User: An aspartate juts from a helix of my target, beside a stretch of leucine- and valine-rich strands. The protein belongs to the nuclear transport factor 2 family and comes from Actinomycetes. How does my 89-residue minibinder meet this site?

Target: MVIGSATDVAARFACADVVRASFQLIDDGHAAQAAGLYTVDGTLTLSDATKQVGDVTLRGADLHGAMLEREAAARTTVHVLTPSAFRLTGPDVAESDCHLQLYVLGDDRSASPRPRALSQVRDVLARGADGAWRISARRITILAGSR

Starting binder: MSDEEIEALAEEFAAAARAAFEEYREERSDDPRSYLIDVIGRFVLAHRLELLREKNAAGENVGEITPEEFVEEFLEDMEDAVEMADFMY

Folding the sequences together gives this model.
């Protein structure tokens, strides 16, 4: 796969927009909308490289249910993402790899902010028949927790 | 253990862990993440049972593990996984 054609550049930007929007919607209080950026049976897997607990995967209805629950929660987050390492692996399939710092904002906004976690985000994205790119598999791997 | 024996042990441990999970959930009845905690419980239990089967296949003596020891490990993993879930989104 070669990055640099006009079509490949457009796919790169579309996928980057999806990755960014999927976290920004959560932070903006629209987590249910963020679930819509996944494919119908898309997965969100959380892994913790620092612990021996197994992975937790949300798929389909479980992912939508968890996002609805997150949207209703009184929890304010900010997801800070690096630019992605992006690769087309087929005409309708892409991979995105970036790092994420998660901040959870409390009532005391005068406190010095520090990330709650540093994570790796690895996404597989698929372009549907409607031309839209969606996340078919997301893996968030916690690399380090704060404190 | 034979395949039949390990599955019987897994059923015994799963029953003990599910009972412990009900108490865990009751202690957290006001946690707004009840849906997520239920999902986590299913995954953590499945993971611990798979580890048990893997130890048996590797020749470890799993017959000496008590239900109480299994449940202790399960609940420890639950605490870690619920803490980890704060980072899921």
């Amino acid at each position: 796969m070669v990055i640099g054609s006009a079509t490949d550049v457009a796919a790169r930007f579309a996928c980057a927009d999806v990755v960014r929007a999927s976290f920004q919607l959560i932070d903006d209080g629209h987590a249910a909308q963020a679930a819509g950026l996944y494919t119908v049976d898309g997965t969100l897997t959380l892994s913790d490289a620092t612990k021996q607990v197994g992975d937790v995967t949300l798929r389909g209805a479980d992912l939508h249910g968890a996002m609805l629950e997150r949207e209703a929660a009184a929890r304010t987050t900010v997801h800070v993402l690096t630019p992605s390492a992006f690769r087309l692996t087929g005409p309708d399939v892409a991979e995105s790899d970036c790092h994420l710092q998660l901040y959870v904002l409390g009532d005391d906004r005068s406190a010095s902010p520090r990330p709650r976690a540093l994570s790796q985000v690895r996404d597989v994205l698929a372009r549907g028949a409607d031309g839209a790119w969606r996340i078919s598999a997301r893996r968030i791997t916690i690399l380090a927790g704060s404190r | 253990m034979s395949d039949e024996e390990i599955e019987a042990l897994a059923e015994e441990f799963a029953a003990a862990a599910r009972a412990a999970f009900e108490e865990y959930r009751e202690e957290r009845s006001d946690d707004p993440r009840s849906y997520l905690i239920d999902v986590i419980g299913r995954f953590v239990l499945a993971h611990r049972l798979e580890l048990l089967r893997e130890k048996n296949a590797a020749g470890e003596n799993v017959g000496e593990i008590t239900p109480e020891e299994f449940v202790e490990e399960f609940l420890e993993d639950m605490e870690d996984a619920v803490e980890m879930a704060d980072f899921m989104y």

Model: That aspartate is Asp62. The binder's second helix lies against it and against target Val56, Leu58 and Glu69. The third helix and the tail reach target Leu44, Leu46 and Ile142, along with the charged Lys51, Arg75 and Arg116. All structures and binding outcomes here are computed, and no experiment supports them. Each mutant is compared with the template, meaning the best design so far.

User: What does Val39Phe do in the binder's second helix?

Model: It is predicted to diminish binding. Val39 rests against target Leu58 and Asp62, whereas the phenylalanine mutant cannot be placed reliably on the target. The ring may be too large for that space, and valine stays.

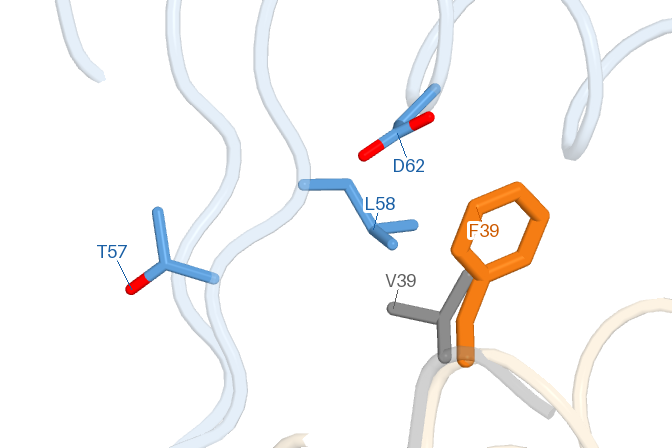
Val39Phe beside target Thr57, Leu58 and Asp62, with the old side chain gray, the new one orange and target residues blue. Dashes in these pictures mark polar contacts in a single prediction; the text counts only contacts that most of the models share.

User: And Val39Trp?

Model: Predicted binding is weaker again. No trustworthy bound arrangement emerges, so crowding where valine meets target Leu58 and Asp62 is only an inference.

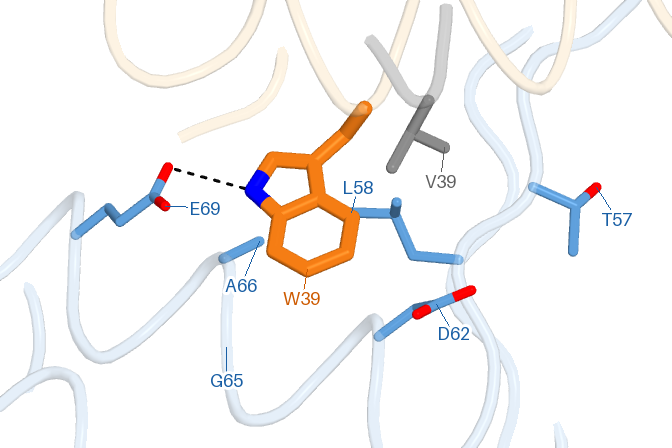
Val39Trp with nearby target residues, including Leu58, Asp62 and Glu69.

User: What about Asp86Ile, in the third helix?

Model: Predicted binding is about the same, so the template keeps aspartate. Asp86 has a backbone hydrogen bond with target Arg75, which isoleucine only grazes. Binder Met88 trades target Leu44 and Leu58 for Ile142, and binder Tyr89 loses target Ile26. The added hydrophobic side chain apparently finds little to cover.

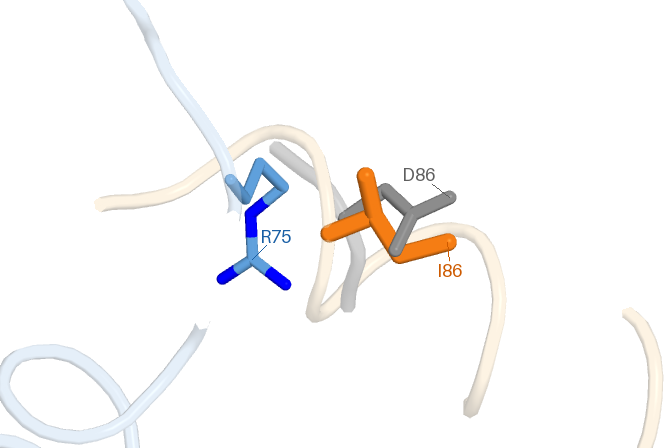
Asp86Ile next to target Arg75.

User: How does Arg42Lys fare?

Model: The calculation is essentially indifferent to it. Arg42, in the second helix, forms a salt bridge with target Asp62, while lysine holds no lasting contact. That bridge seems dispensable, at least with the positive charge preserved. Arginine remains.

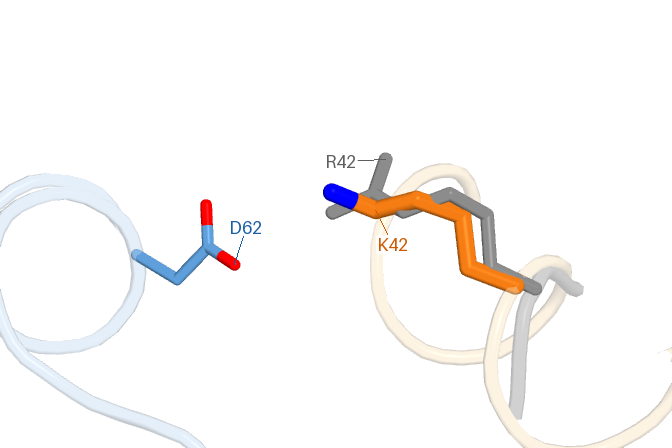
Arg42Lys next to target Asp62.

User: And Arg33Trp, in the loop before that helix?

Model: The predicted effect is neutral. Arg33 just brushes target Glu69, and tryptophan lies against target Arg70 and Arg75. Aromatic rings can pair well with arginine, but the added contact brings no clear advantage here, and the replacement is left out.

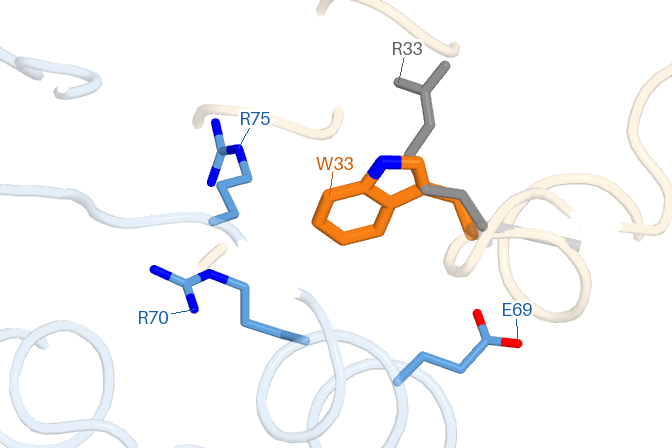
Arg33Trp among target Glu69, Arg70 and Arg75.

User: What happens with Val39His?

Model: This replacement is disfavored by the calculation. Valine's fit against target Leu58 and Asp62 gives way to an uncertain placement of the binder. Histidine, phenylalanine and tryptophan differ in polarity but all carry rings larger than valine, which suggests a limit on size or shape.

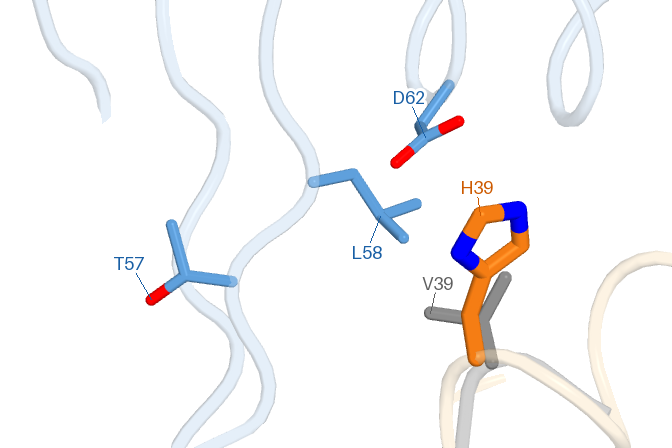
Val39His beside target Thr57, Leu58 and Asp62.

User: What does Tyr89Ser do at the binder's tail?

Model: It leaves predicted binding roughly level. Tyrosine contacts target Ile26 and Arg70 and has a backbone hydrogen bond with Arg75. Serine gives up the packing but has backbone hydrogen bonds with both arginines. Binder Met88 shifts from target Leu44 toward Ile140 and Ile142, binder Phe87 loses target Leu102, and binder Glu83 loses its salt bridge to target Arg116. Gains and losses may cancel, and tyrosine stays.

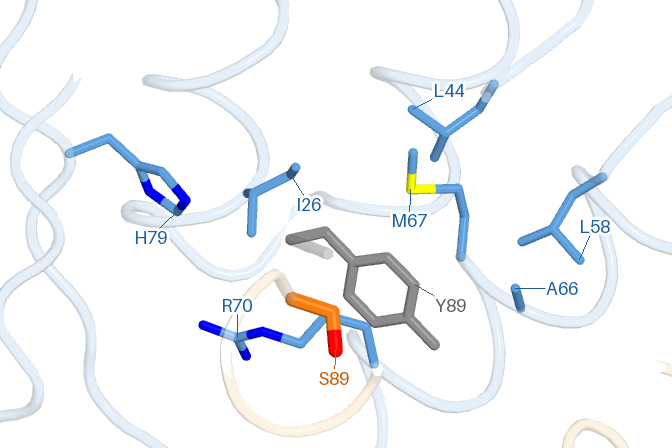
Tyr89Ser with surrounding target residues, including Ile26, Leu44 and Arg70.

User: How about Ser34Pro?

Model: It is predicted to boost binding, and this mutant becomes the template. Serine's backbone hydrogen bond with target Glu69 fades to a glancing touch. Binder His47 gains a hydrogen bond to the backbone of target Gln52, while the bridge from binder Glu83 to target Arg116 disappears. These contacts do not clearly explain the gain. Position 34 begins the second helix, where proline's rigidity may steady the backbone.

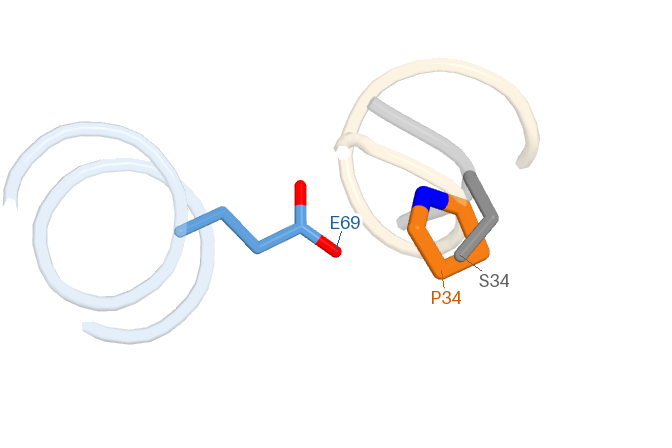
Ser34Pro next to target Glu69.

User: What does Met88Ala do on that template?

Model: Predicted binding is stronger, so alanine is carried forward with Pro34. At the end of the third helix, methionine reaches target Leu44, Leu46 and Leu58. Alanine touches Leu46 and Ile140 instead, and binder Tyr89 loses a contact with target Ala66. A small, helix-friendly side chain may let the helix settle more comfortably on the strands.

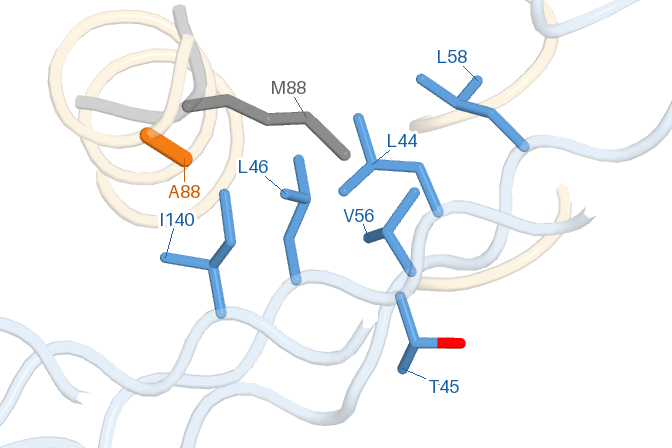
Met88Ala with target residues including Leu44, Leu46, Leu58 and Ile140.

User: And next door, Phe87Trp?

Model: It makes little difference to predicted binding and is not kept. Phenylalanine lies against target Arg116, Ala117 and Ile142, while tryptophan retains only Arg116. The larger ring seems to offer nothing extra, though the contacts do not explain why the losses are tolerated.

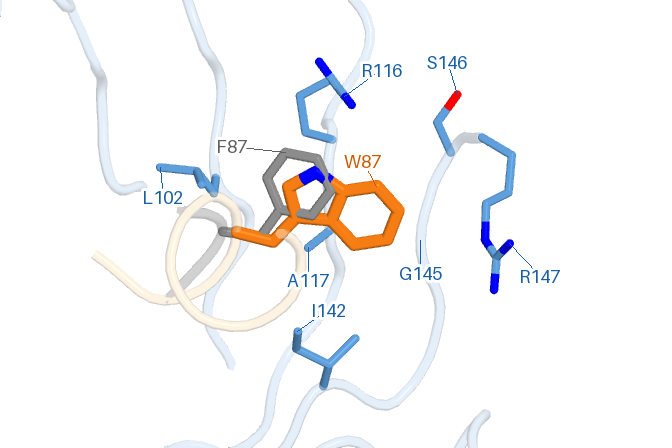
Phe87Trp near target Leu102, Arg116, Ala117 and Ile142.

User: What about Phe87Leu?

Model: The calculation favors it, and Leu87 joins the template. Leucine keeps the same target partners, Arg116, Ala117 and Ile142. Elsewhere, binder Tyr89 gains target Leu44 and binder Met84 loses target Ile142. A smaller, nonaromatic hydrophobic group may fit this patch more easily and leave the tail room to adjust.

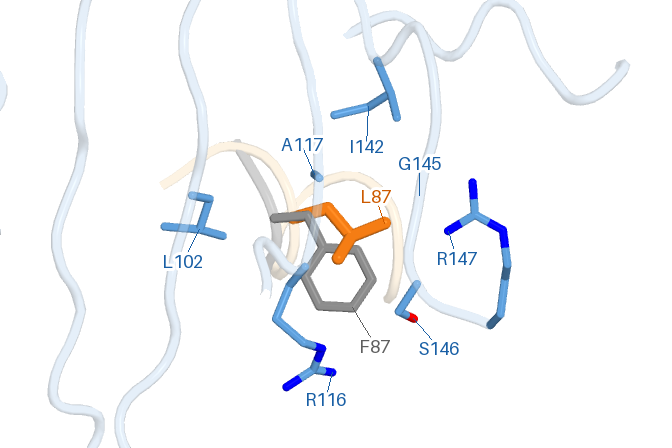
Phe87Leu near target Leu102, Arg116, Ala117 and Ile142.

User: How does Asp80Pro turn out?

Model: The predicted effect is negative, so aspartate stays. Both residues touch target Lys51 and Val53. Binder Met84 regains target Ile142, but binder Tyr35 loses its hydrogen bond to target Asp62. Position 80 lies within the third helix, where proline probably disturbs backbone hydrogen bonding. It also removes a negative charge beside target Lys51.

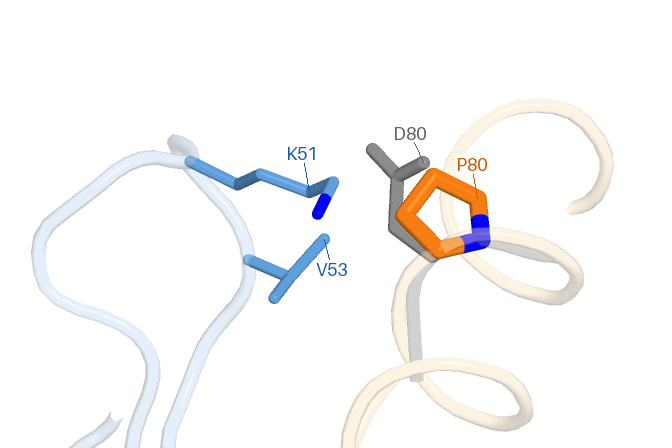
Asp80Pro beside target Lys51 and Val53.

User: And Glu69Asp, at the binder's own position 69?

Model: Predicted binding is practically unchanged, and the template stands. Neither side chain at this third-helix position keeps hold of the target, and the charge is conserved.

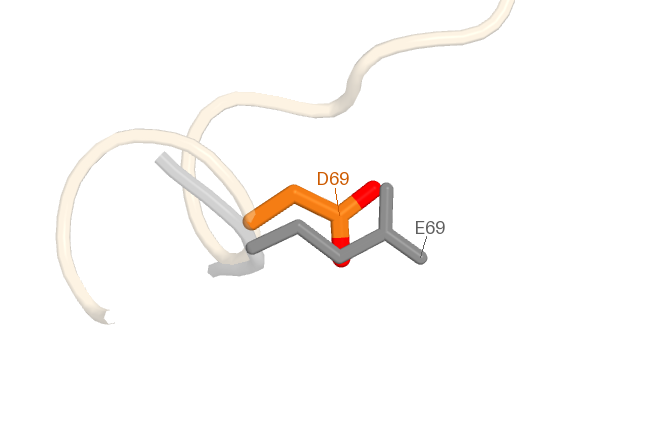
Binder Glu69Asp, with no target residue near enough to draw.

User: What does Ile40Tyr do?

Model: Predicted binding is far weaker, and isoleucine is retained. Both residues contact target Val56 from the second helix. The mutant even adds a salt bridge from binder Glu83 to target Arg116, plus contacts from binder Met84 to target Val53 and Ile142, so the contacts do not account for the drop. Tyrosine's long ring and polar hydroxyl may suit this hydrophobic surface poorly.

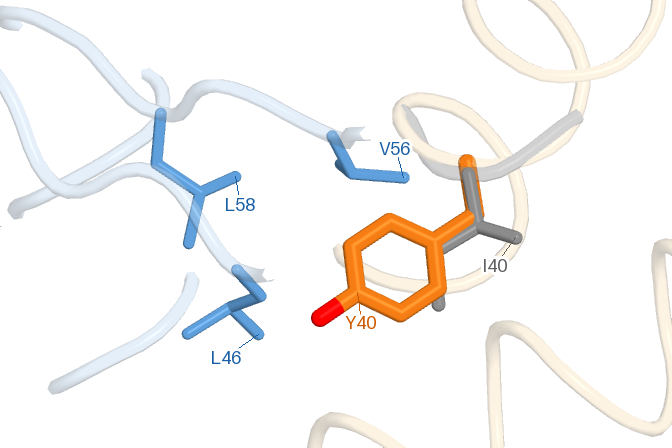
Ile40Tyr beside target Leu46, Val56 and Leu58.

User: How about Tyr35Arg?

Model: The predicted effect is positive, and Arg35 enters the template. Near the start of the second helix, tyrosine hydrogen-bonds to target Asp62 and lies along Asp62, Gly65 and Glu69. Arginine still rests on Asp62 and Gly65 and keeps the backbone hydrogen bond with Glu69, but now forms a salt bridge with Asp62. A positive charge plausibly complements this acidic helix face better than a hydroxyl does.

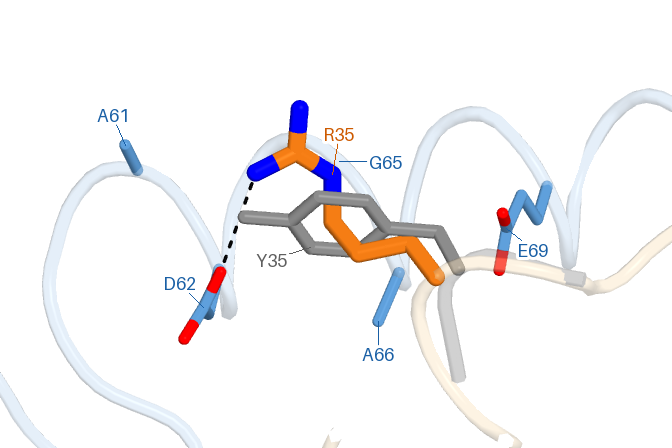
Tyr35Arg with target residues including Asp62, Gly65 and Glu69.

User: And Glu79Asp?

Model: The calculation shows no real preference, so glutamate stays. Neither residue at this third-helix position makes a persistent target contact, which probably explains why shortening the side chain matters so little.

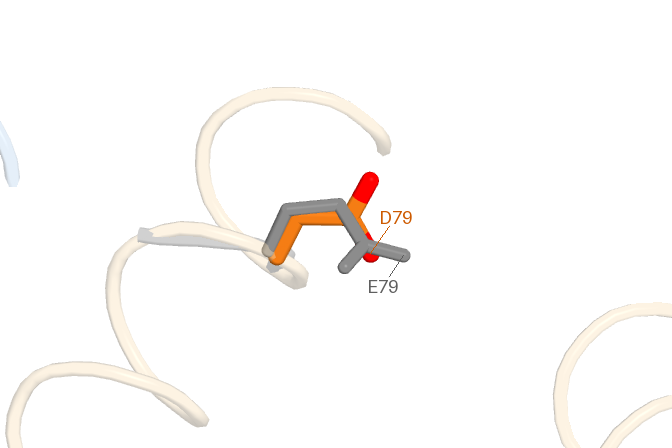
Binder Glu79Asp, with no target residue close enough to show.

User: Which design ranks best overall?

Model: The one carrying Ser34Pro, Tyr35Arg, Phe87Leu and Met88Ala. Its predicted binding is far stronger than that of the starting binder, and its interface is modelled with confidence.

Best design: MSDEEIEALAEEFAAAARAAFEEYREERSDDPRPRLIDVIGRFVLAHRLELLREKNAAGENVGEITPEEFVEEFLEDMEDAVEMADLAY

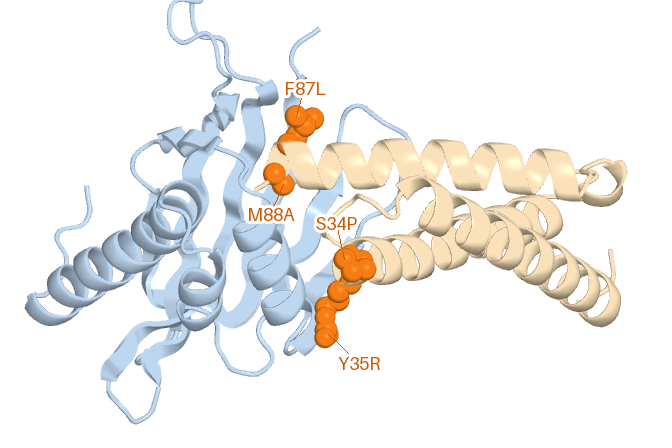
The whole final complex, with the target pale blue, the binder pale orange and the side chains that differ from the start as orange spheres.

User: What does this target want from a binder?

Model: The predictions favor modestly sized hydrophobic side chains over the target's strands. In the second helix, binder Leu36, Val39 and Ile40 cover target Leu58 and Val56, with binder Phe43 alongside. In the third, binder Met84 lies over target Leu46 and Val56, leucine is preferred at 87 against target Ala117 and Ile142, and alanine at 88 against target Ile140. Binder Tyr89 extends the packing to target Leu44 and Met67, although serine does about as well on the starting template.

Around that core, the favored design pairs opposite charges: binder Arg35 and Arg42 with target Asp62, and binder Asp80 and Glu83 with target Lys51. Arginine is preferred over tyrosine at 35, while 42 tolerates lysine. Backbone hydrogen bonds with target Glu69, Arg70, Arg75 and His79 add to the modelled interface.

The calculation favors proline at 34, where a helix begins, but disfavors it at 80, within one. It also argues against rings at 39 and, strongly, against tyrosine at 40. Extra bulk at 33 and conservative replacements at binder 69 and 79 bring no predicted gain, so fit and charge appear to count for more than simply adding contacts.